Designing a minibinder for a DUF2141 domain-containing protein

The surface that this binder covers is made of loops, in which exposed hydrophobic side chains and prolines lie among arginines and lysines. It belongs to a DUF2141 domain-containing protein from Pseudomonadota, and the sequence used here may be just one domain of that protein. The binder is a helical minibinder of 79 residues.

Target sequence: MTKPSRILLTLAVLTTAQAGAGDLTVAVNGIRSGEGEIRLMLFDREEGFRKEDKARQKLALPAVAGTVNAVFPGLPAGRYAVMVYHDENGNGKLDLRFGMFPKEGYGLSTNPKPLGPPKFKDAAFEVADTDSRIDIRLDY

Starting binder sequence: QTLEERVGARLADRFLRIYETSRDPEERLRRFYELLERHRPAKEAFIEALERRRETDPRLRKAIEAFGDAYAEEWERQQ

Predicted complex (target, then binder):
């Protein structure tokens, strides 16, 4: 007549209902070749934006012409920016011609067109407490 | 000389003139960014012209170095 297993299911539901976290899926579009890697940097503050060693989290995926999907799991609700580059030669950094022109494709969350180095506010977007998805188009 | 090469060469000349005629580094960067924005489709032709001419034109070489240093400094700046 009595089944205590409902108590265990109730506890499991309560432990999975944590607010303030969801997965961010980033679709990287416009990839021109399958050479090297697609590298993503996630930033959660203006200070240190654009600096790889200041990223909250980094991902690297094998490149595929067209589109790849990357996932930043378990993000608290907040404001974020994502910088992506196509590391075609596999050296782990965004190479610049003359110190100012990316040699490789790169893109930013919100797909802005800044003059000069991008600012956090140009790429910033809100992440809610649920799963979310953004699209970033590479520019070569 | 192709049309694309002529466009690139003209942009390299304007880039050099921006370097030589701007009063301060802030004006120099602003004028350079405006040039790039106005001519986005010609970016590759411009870069090729810079590559070709920097080996034989010391004035252009100095301009390239100055803009590259200014861009890198702005890139590293905390906000």
């Amino acid at each position: 007549m009595t089944k205590p297993s409902r108590i265990l299911l109730t506890l499991a539901v309560l432990t999975t209902a944590q607010a303030g976290a969801g997965d961010l899926t980033v679709a990287v579009n416009g990839i021109r070749s399958g050479e090297g890697e697609i590298r993503l940097m996630l930033f959660d503050r203006e200070e240190g934006f654009r600096k790889e060693d200041k990223a909250r989290q980094k991902l690297a995926l094998p490149a595929v012409a067209g589109t790849v999907n990357a996932v930043f799991p378990g993000l608290p609700a907040g404001r974020y920016a994502v910088m992506v580059y196509h590391d075609e030669n596999g050296n782990g950094k965004l190479d610049l011609r003359f110190g100012m022109f990316p040699k490789e494709g790169y893109g930013l969350s919100t797909n802005p067109k800044p003059l000069g180095p991008p600012k956090f506010k140009d790429a910033a977007f809100e992440v809610a407490d649920t799963d979310s998805r953004i699209d970033i188009r590479l520019d070569y | 000389q192709t049309l694309e090469e002529r466009v690139g060469a003209r942009l390299a000349d304007r880039f050099l003139r921006i370097y030589e005629t701007s009063r301060d580094p802030e004006e120099r960067l602003r004028r350079f960014y405006e040039l790039l924005e106005r001519h986005r489709p010609a970016k590759e032709a411009f870069i090729e012209a810079l590559e070709r001419r920097r080996e034989t034109d010391p004035r252009l070489r100095k301009a390239i170095e100055a803009f590259g240093d200014a861009y890198a400094e702005e890139w590293e700046r905390q906000q």

All the structures and binding outcomes described here come from computation, and none from experiment.

In the starting model, target Phe98 meets binder Leu50, Glu51, Arg54 and Ile64. Target Met100 and Phe101 lie against binder side chains that include Phe32, Leu36, Ile47, Phe67 and Tyr71. Binder helix 2 reaches target Leu115 and Gly116, while the end of helix 4 runs past target Pro117, Arg50 and Lys51. Each round alters the parent sequence, meaning the best design so far, and is judged against it.

Round 1 combines Leu36Trp and Tyr71Met, and the pair is predicted to bind more weakly. In the parent, Leu36 on helix 2 rests against target Phe101, and Tyr71 on helix 4 covers target Met100, Gly116 and Pro117. The variant cannot be placed reliably on the target, so its new contacts are unknown. Tryptophan may crowd the space that leucine fills, and methionine gives up a flat ring, but the two effects cannot be separated.

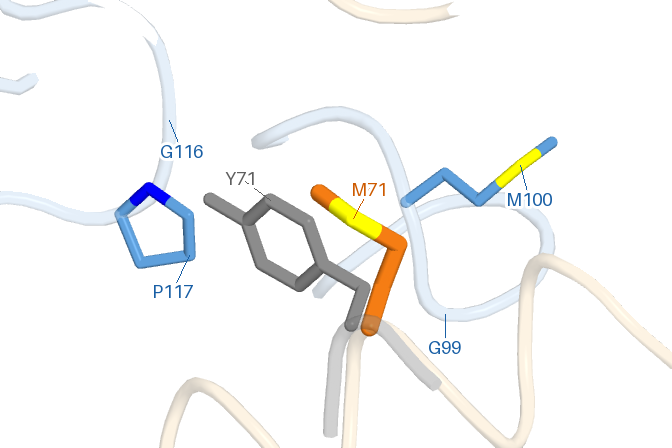
Tyr71Met beside target Gly99, Met100, Gly116 and Pro117, with the old side chain in gray, the new one in orange and target residues in blue. The close-ups each come from a single predicted structure, whose polar contacts are dashed; the discussion ignores those that don't recur across predictions.

Round 2 introduces Ile64Arg and Glu74Arg, which together score below the parent. Both are on helix 4, where Ile64 touches target Phe98, and Glu74 lies against target Pro117 and forms a backbone hydrogen bond with target Arg50. Again the model settles on no dependable arrangement. A charge in a hydrophobic contact could be costly, as could a charge reversal near the target's basic residues.

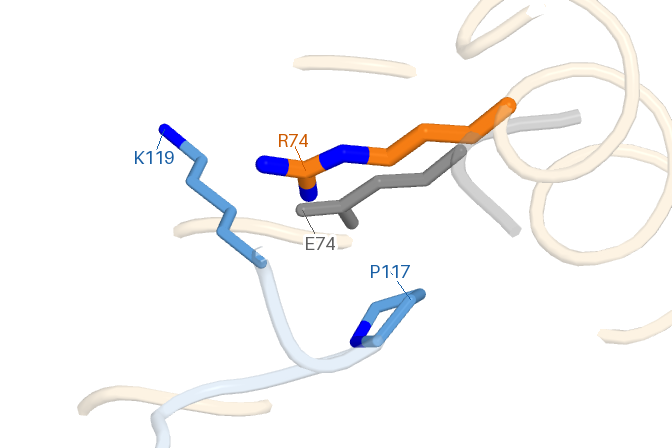
Glu74Arg with target Pro117 and Lys119.

Round 3 tries Glu48Arg, and predicted binding is essentially unchanged. Neither side chain at this helix 3 position keeps a lasting contact with the target, which probably explains why even a reversed charge is tolerated in this parent.

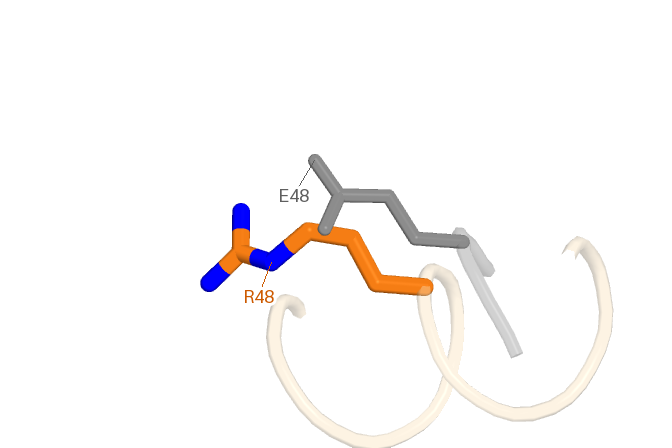
Glu48Arg, with no target residue close enough to be drawn.

In round 4, Ala9Glu scores level with the parent. Position 9 is on helix 1 and stays clear of the target with either residue, so the added carboxylate has no partner across the interface.

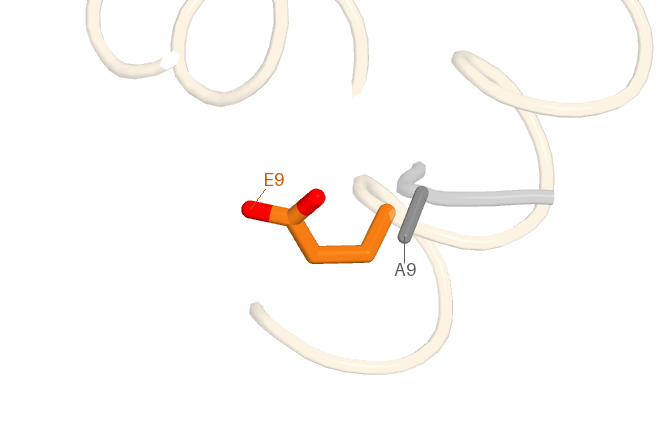
Ala9Glu, with no target residue within drawing range.

Round 5 pairs Ile47Val with Glu74Asp, for neither a predicted gain nor a loss. Each change shortens a side chain while keeping its character. Val47 on helix 3 still meets target Arg97 and Phe101, and Asp74 still touches target Pro117, although the backbone hydrogen bond to target Arg50 disappears. Binder Tyr33 also comes to touch Pro117, and binder Leu50 reaches Phe101, so small adjustments may offset what is trimmed away.

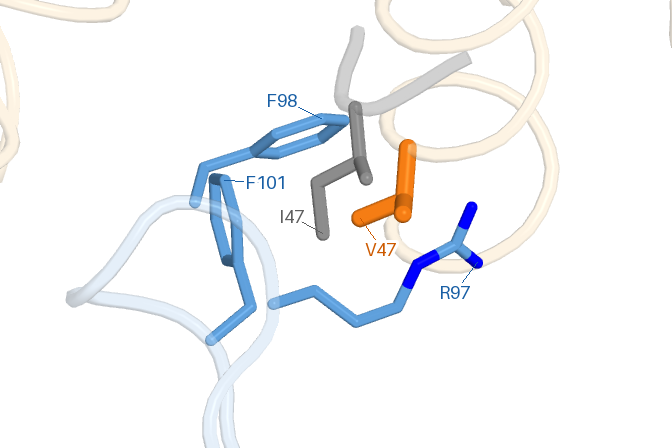
Ile47Val with target Arg97, Phe98 and Phe101.

Round 6 makes the change Glu51Gly, which is about as likely to bind as the parent, by the model. Glu51 on helix 3 forms a salt bridge with target Arg97 and leans on target Phe98, whereas glycine only grazes Phe98. The salt bridge therefore seems dispensable here. Exposed ion pairs often contribute little, because water already solvates both partners well.

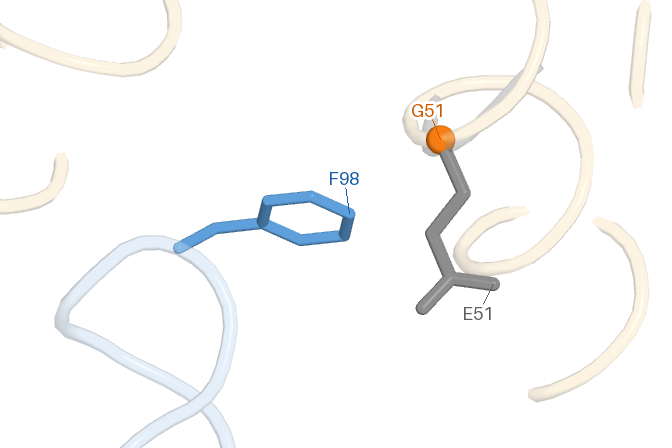
Glu51Gly with target Phe98, the old binder laid onto the new pose.

Round 7 brings Leu36Tyr and Ile64Tyr, a combination predicted to diminish binding. The original aliphatic side chains sit against target Phe101 and Phe98 respectively, and with the tyrosines the binder's position becomes uncertain. Larger rings with polar tips may not fit these spaces, though either change could be responsible. The starting design remains the parent.

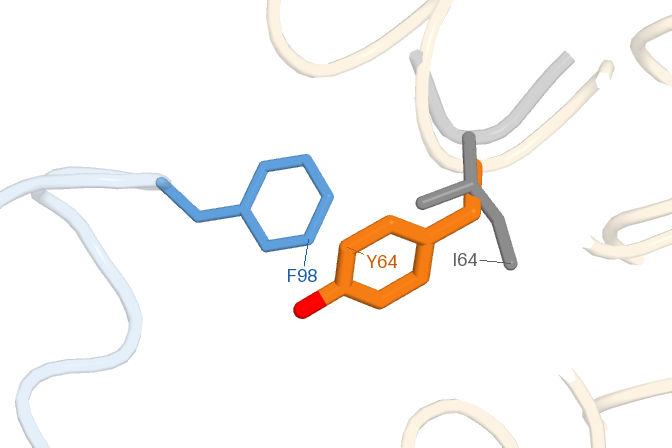
Ile64Tyr with target Phe98.

With Glu37Ile and Tyr71Val, round 8 leaves predicted binding about where it was. Ile37 on helix 2 touches target Leu115, as the glutamate does. Val71 keeps the contact with target Met100 but no longer reaches Gly116 or Pro117, and binder Tyr33 picks up Pro117. In this combination, at least, position 71 does not need an aromatic ring.

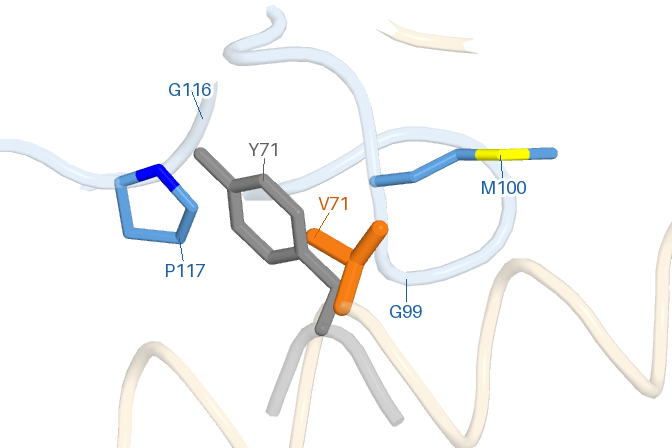
Tyr71Val with target Gly99, Met100, Gly116 and Pro117.

Round 9 changes the end of helix 4 with Trp75Ala and Gln78Ser, and the result is predicted to bind more tightly. Trp75 spreads over target Arg50, Met83, Leu94, Pro117 and Pro118, with a backbone hydrogen bond to Arg50, while Ala75 retains only Pro117. Gln78 brushes target Glu47, Gly48 and Lys51, whereas Ser78 lies against target Lys119. Binder Glu74 and Glu76 lose their backbone hydrogen bonds to target Arg50 and Lys51, and binder Phe46 loses touch with target Phe101.

These losses do not readily explain the predicted gain, and they show that a more extensive interface need not score better. Smaller side chains may let the helix end sit more comfortably, but the credit belongs to the pair. Both changes enter the parent sequence.

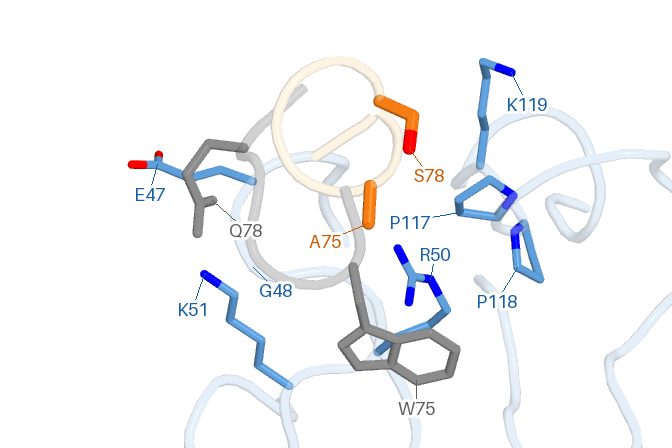
Trp75Ala and Gln78Ser among target Glu47, Gly48, Arg50, Lys51, Pro117, Pro118 and Lys119.

Round 10 tests Glu51Ile with Glu74Asn and gives a predicted loss. In the new parent, Glu51 touches target Phe98 without a salt bridge to Arg97, and Glu74 touches target Pro117. The variant has no trustworthy placement. It lacks both negative charges beside a basic surface, but this round alone cannot tell which change matters.

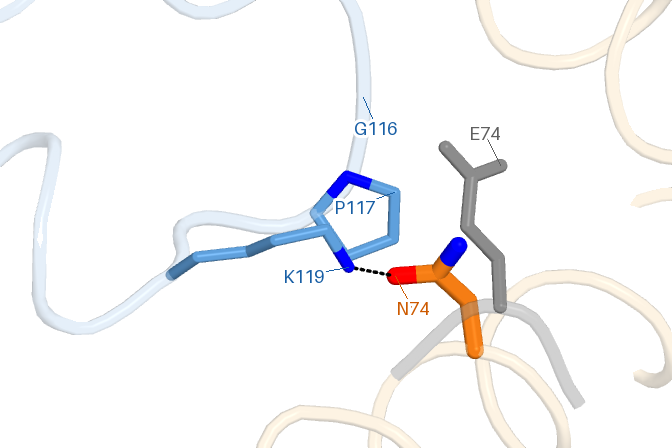
Glu74Asn with target Gly116, Pro117 and Lys119.

In round 11, Leu50Glu is less likely to bind, by the model. Leu50 on helix 3 is part of the cluster around target Phe98, and with glutamate there the complex is no longer modelled with confidence. The likely reason is that a carboxylate must shed water to sit against a phenyl ring and gets little in return.

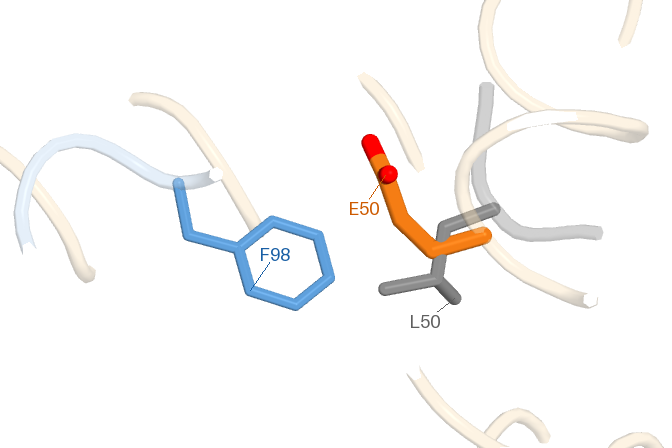
Leu50Glu with target Phe98.

Round 12 tries Glu76Gln, which scores below the parent. Neither residue at this helix 4 position holds a persistent contact with the target, so contacts do not explain the result. A longer-range attraction to nearby target Lys51 is one possibility.

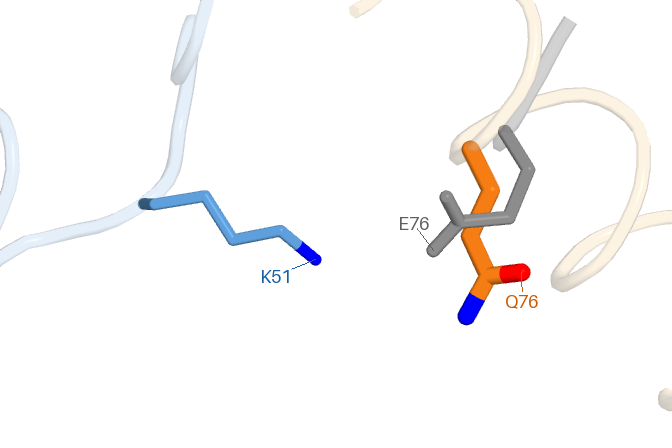
Glu76Gln with target Lys51.

Glu51Gln, in round 13, is predicted to bind more weakly. Glutamine lies against target Phe98 just as glutamate does, so the contacts offer no reason. Lost charge near target Arg97 is a tempting answer, but glycine also removes that charge and is tolerated in round 6. That comparison uses a different parent, and no simple rule for position 51 follows.

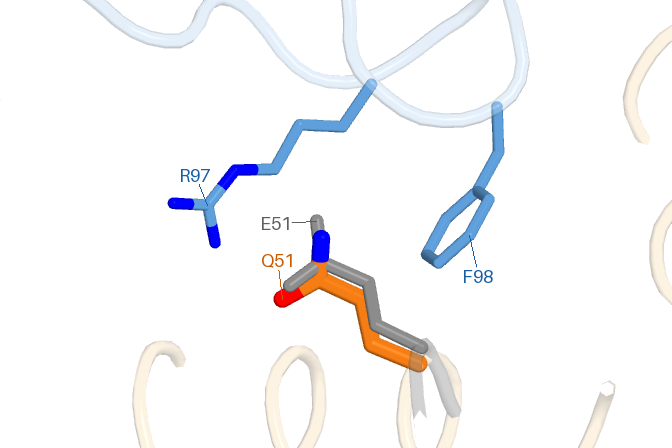
Glu51Gln with target Arg97 and Phe98.

Round 14 combines Tyr33Leu and Tyr71Lys, and the predicted loss is large. In the parent, Tyr33 on helix 2 covers target Leu115 and Gly116, and Tyr71 covers target Met100 and Pro117. The model finds no convincing position for the variant. Lysine brings a charge to a nonpolar patch, and Tyr33, which reaches Pro117 when position 71 is valine, is replaced at the same time. Either or both could account for the drop.

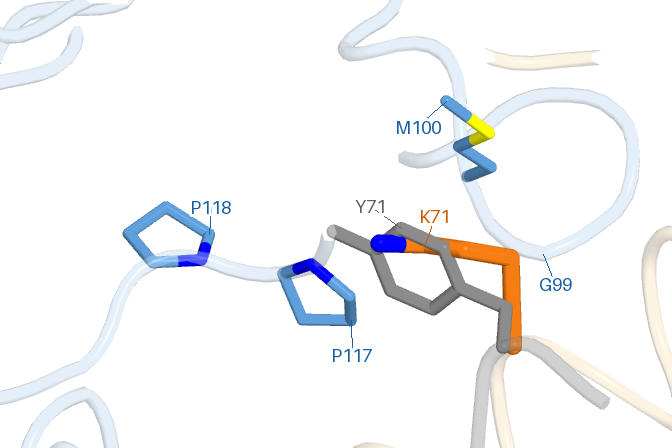
Tyr71Lys with target Gly99, Met100, Pro117 and Pro118.

Round 15 takes Glu74Asn alone, and it is predicted to diminish binding. Asn74 still touches target Pro117, but binder Ala75 and Ser78 let go of target Pro117 and Lys119. Elsewhere, binder Phe15 gains target Met100, and binder Leu29 and Tyr33 gain Pro117. Since the similarly sized aspartate is tolerated in round 5, albeit in a pair and in the earlier parent, negative charge near target Arg50 and Lys119 may be what counts. This change could also explain part of the round 10 result.

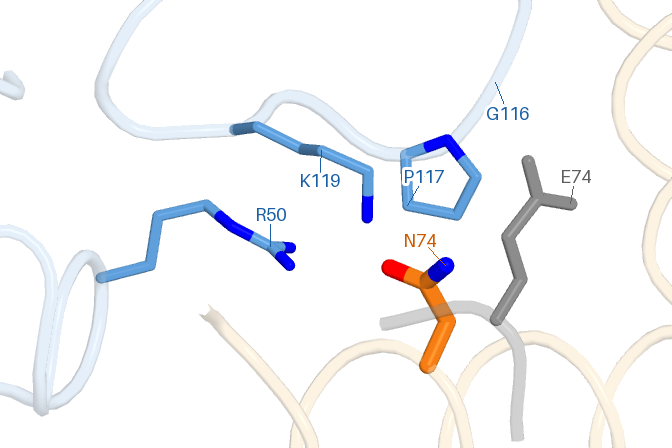
Glu74Asn with target Arg50, Gly116, Pro117 and Lys119.

Round 16 makes the change Lys43Ile, which is predicted to boost binding greatly. Lys43 on helix 3 forms a hydrogen bond to the backbone of target Tyr140. Isoleucine gives this up and only lightly touches target Phe101 and Leu115, but binder Leu36 and Arg40 now settle against Leu115. Removing a charge from the edge of a hydrophobic patch plausibly lets the neighboring residues close in, so the benefit may be largely indirect. Ile43 joins the parent sequence.

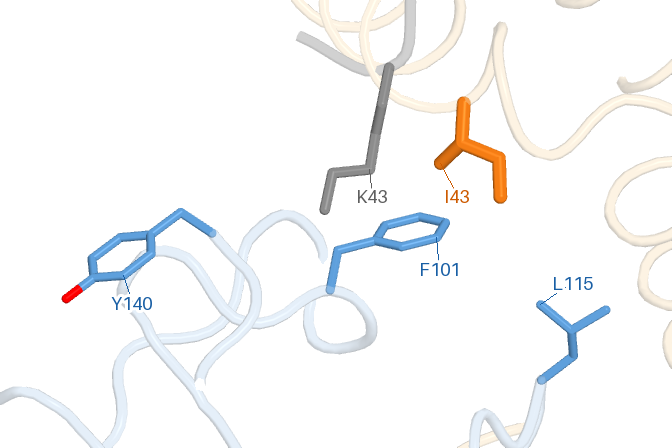
Lys43Ile with target Phe101, Leu115 and Tyr140.

In round 17, Glu44His scores above the parent. Glu44 on helix 3 forms a salt bridge with target Arg97, whereas His44 makes only a glancing contact with target Tyr140. Binder Glu48, which has no steady partner in round 3, takes over the bridge to Arg97, and binder Ser78 loses target Lys119. Arg97 may pair more favorably with an acid one helical turn along, although the contacts do not establish this. His44 is kept.

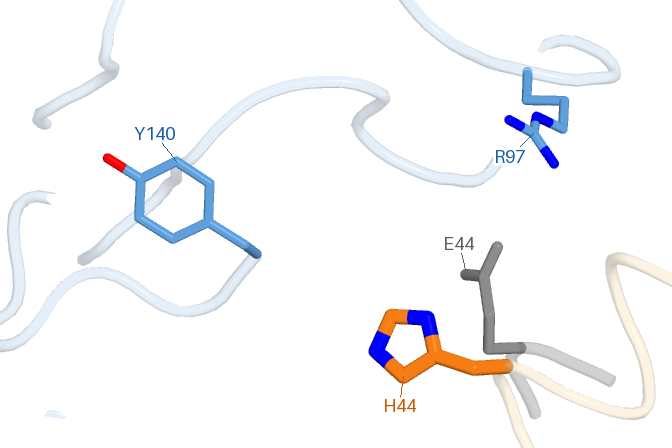
Glu44His with target Arg97 and Tyr140.

The best design overall carries Lys43Ile, Glu44His, Trp75Ala and Gln78Ser. It scores far above the starting design, and its interface is predicted with confidence.

Final binder sequence: QTLEERVGARLADRFLRIYETSRDPEERLRRFYELLERHRPAIHAFIEALERRRETDPRLRKAIEAFGDAYAEEAERSQ

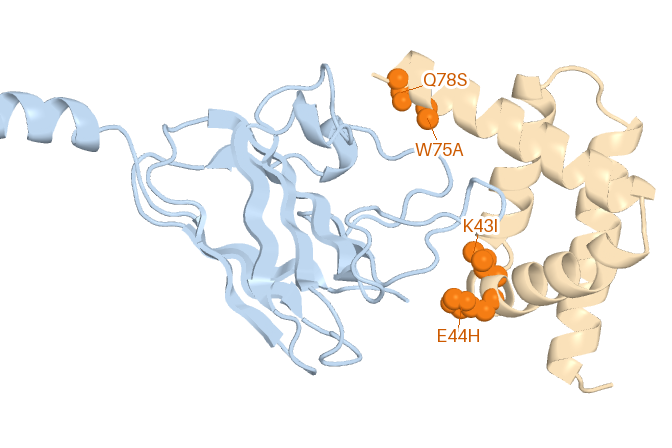
The whole final complex, with the target in pale blue, the binder in pale orange and side chains that differ from the start as orange spheres.

The predictions favor a binder that surrounds the target's exposed hydrophobic loop residues. Binder Leu50 and Ile64, flanked by Glu51 and Arg54, enclose target Phe98. Binder Phe32, Phe67 and Tyr71 cover target Met100, and binder Phe32, Leu36, Phe46 and Ile47 cover target Phe101. Binder Tyr33, Leu36, Arg40, Tyr71, Glu74 and Ala75 line the target stretch from Leu115 to Pro117. Aliphatic side chains appear to suit binder positions 36, 47, 50 and 64, and a nonpolar one suits position 71.

At the edges, the predictions favor isoleucine over lysine at binder position 43, histidine over glutamate at 44, and small residues at 75 and 78 taken together. They also favor keeping the acids at 51, 74 and 76 over their amide counterparts. In the final model, binder Glu48 pairs with target Arg97, and hydrogen bonds involving the backbone join binder Arg40, Ala75 and Gln79 to target Lys113, Arg50 and Phe49 respectively.

The clearest thing to avoid is a charge within the hydrophobic contacts, as Leu50Glu shows by itself and the pairs with charges at 64 and 71 suggest. Larger aromatics at 36 and 64 also look unfavorable, though they appear only in pairs. An individual salt bridge or hydrogen bond need not be preserved for its own sake, since every predicted gain here gives up at least one.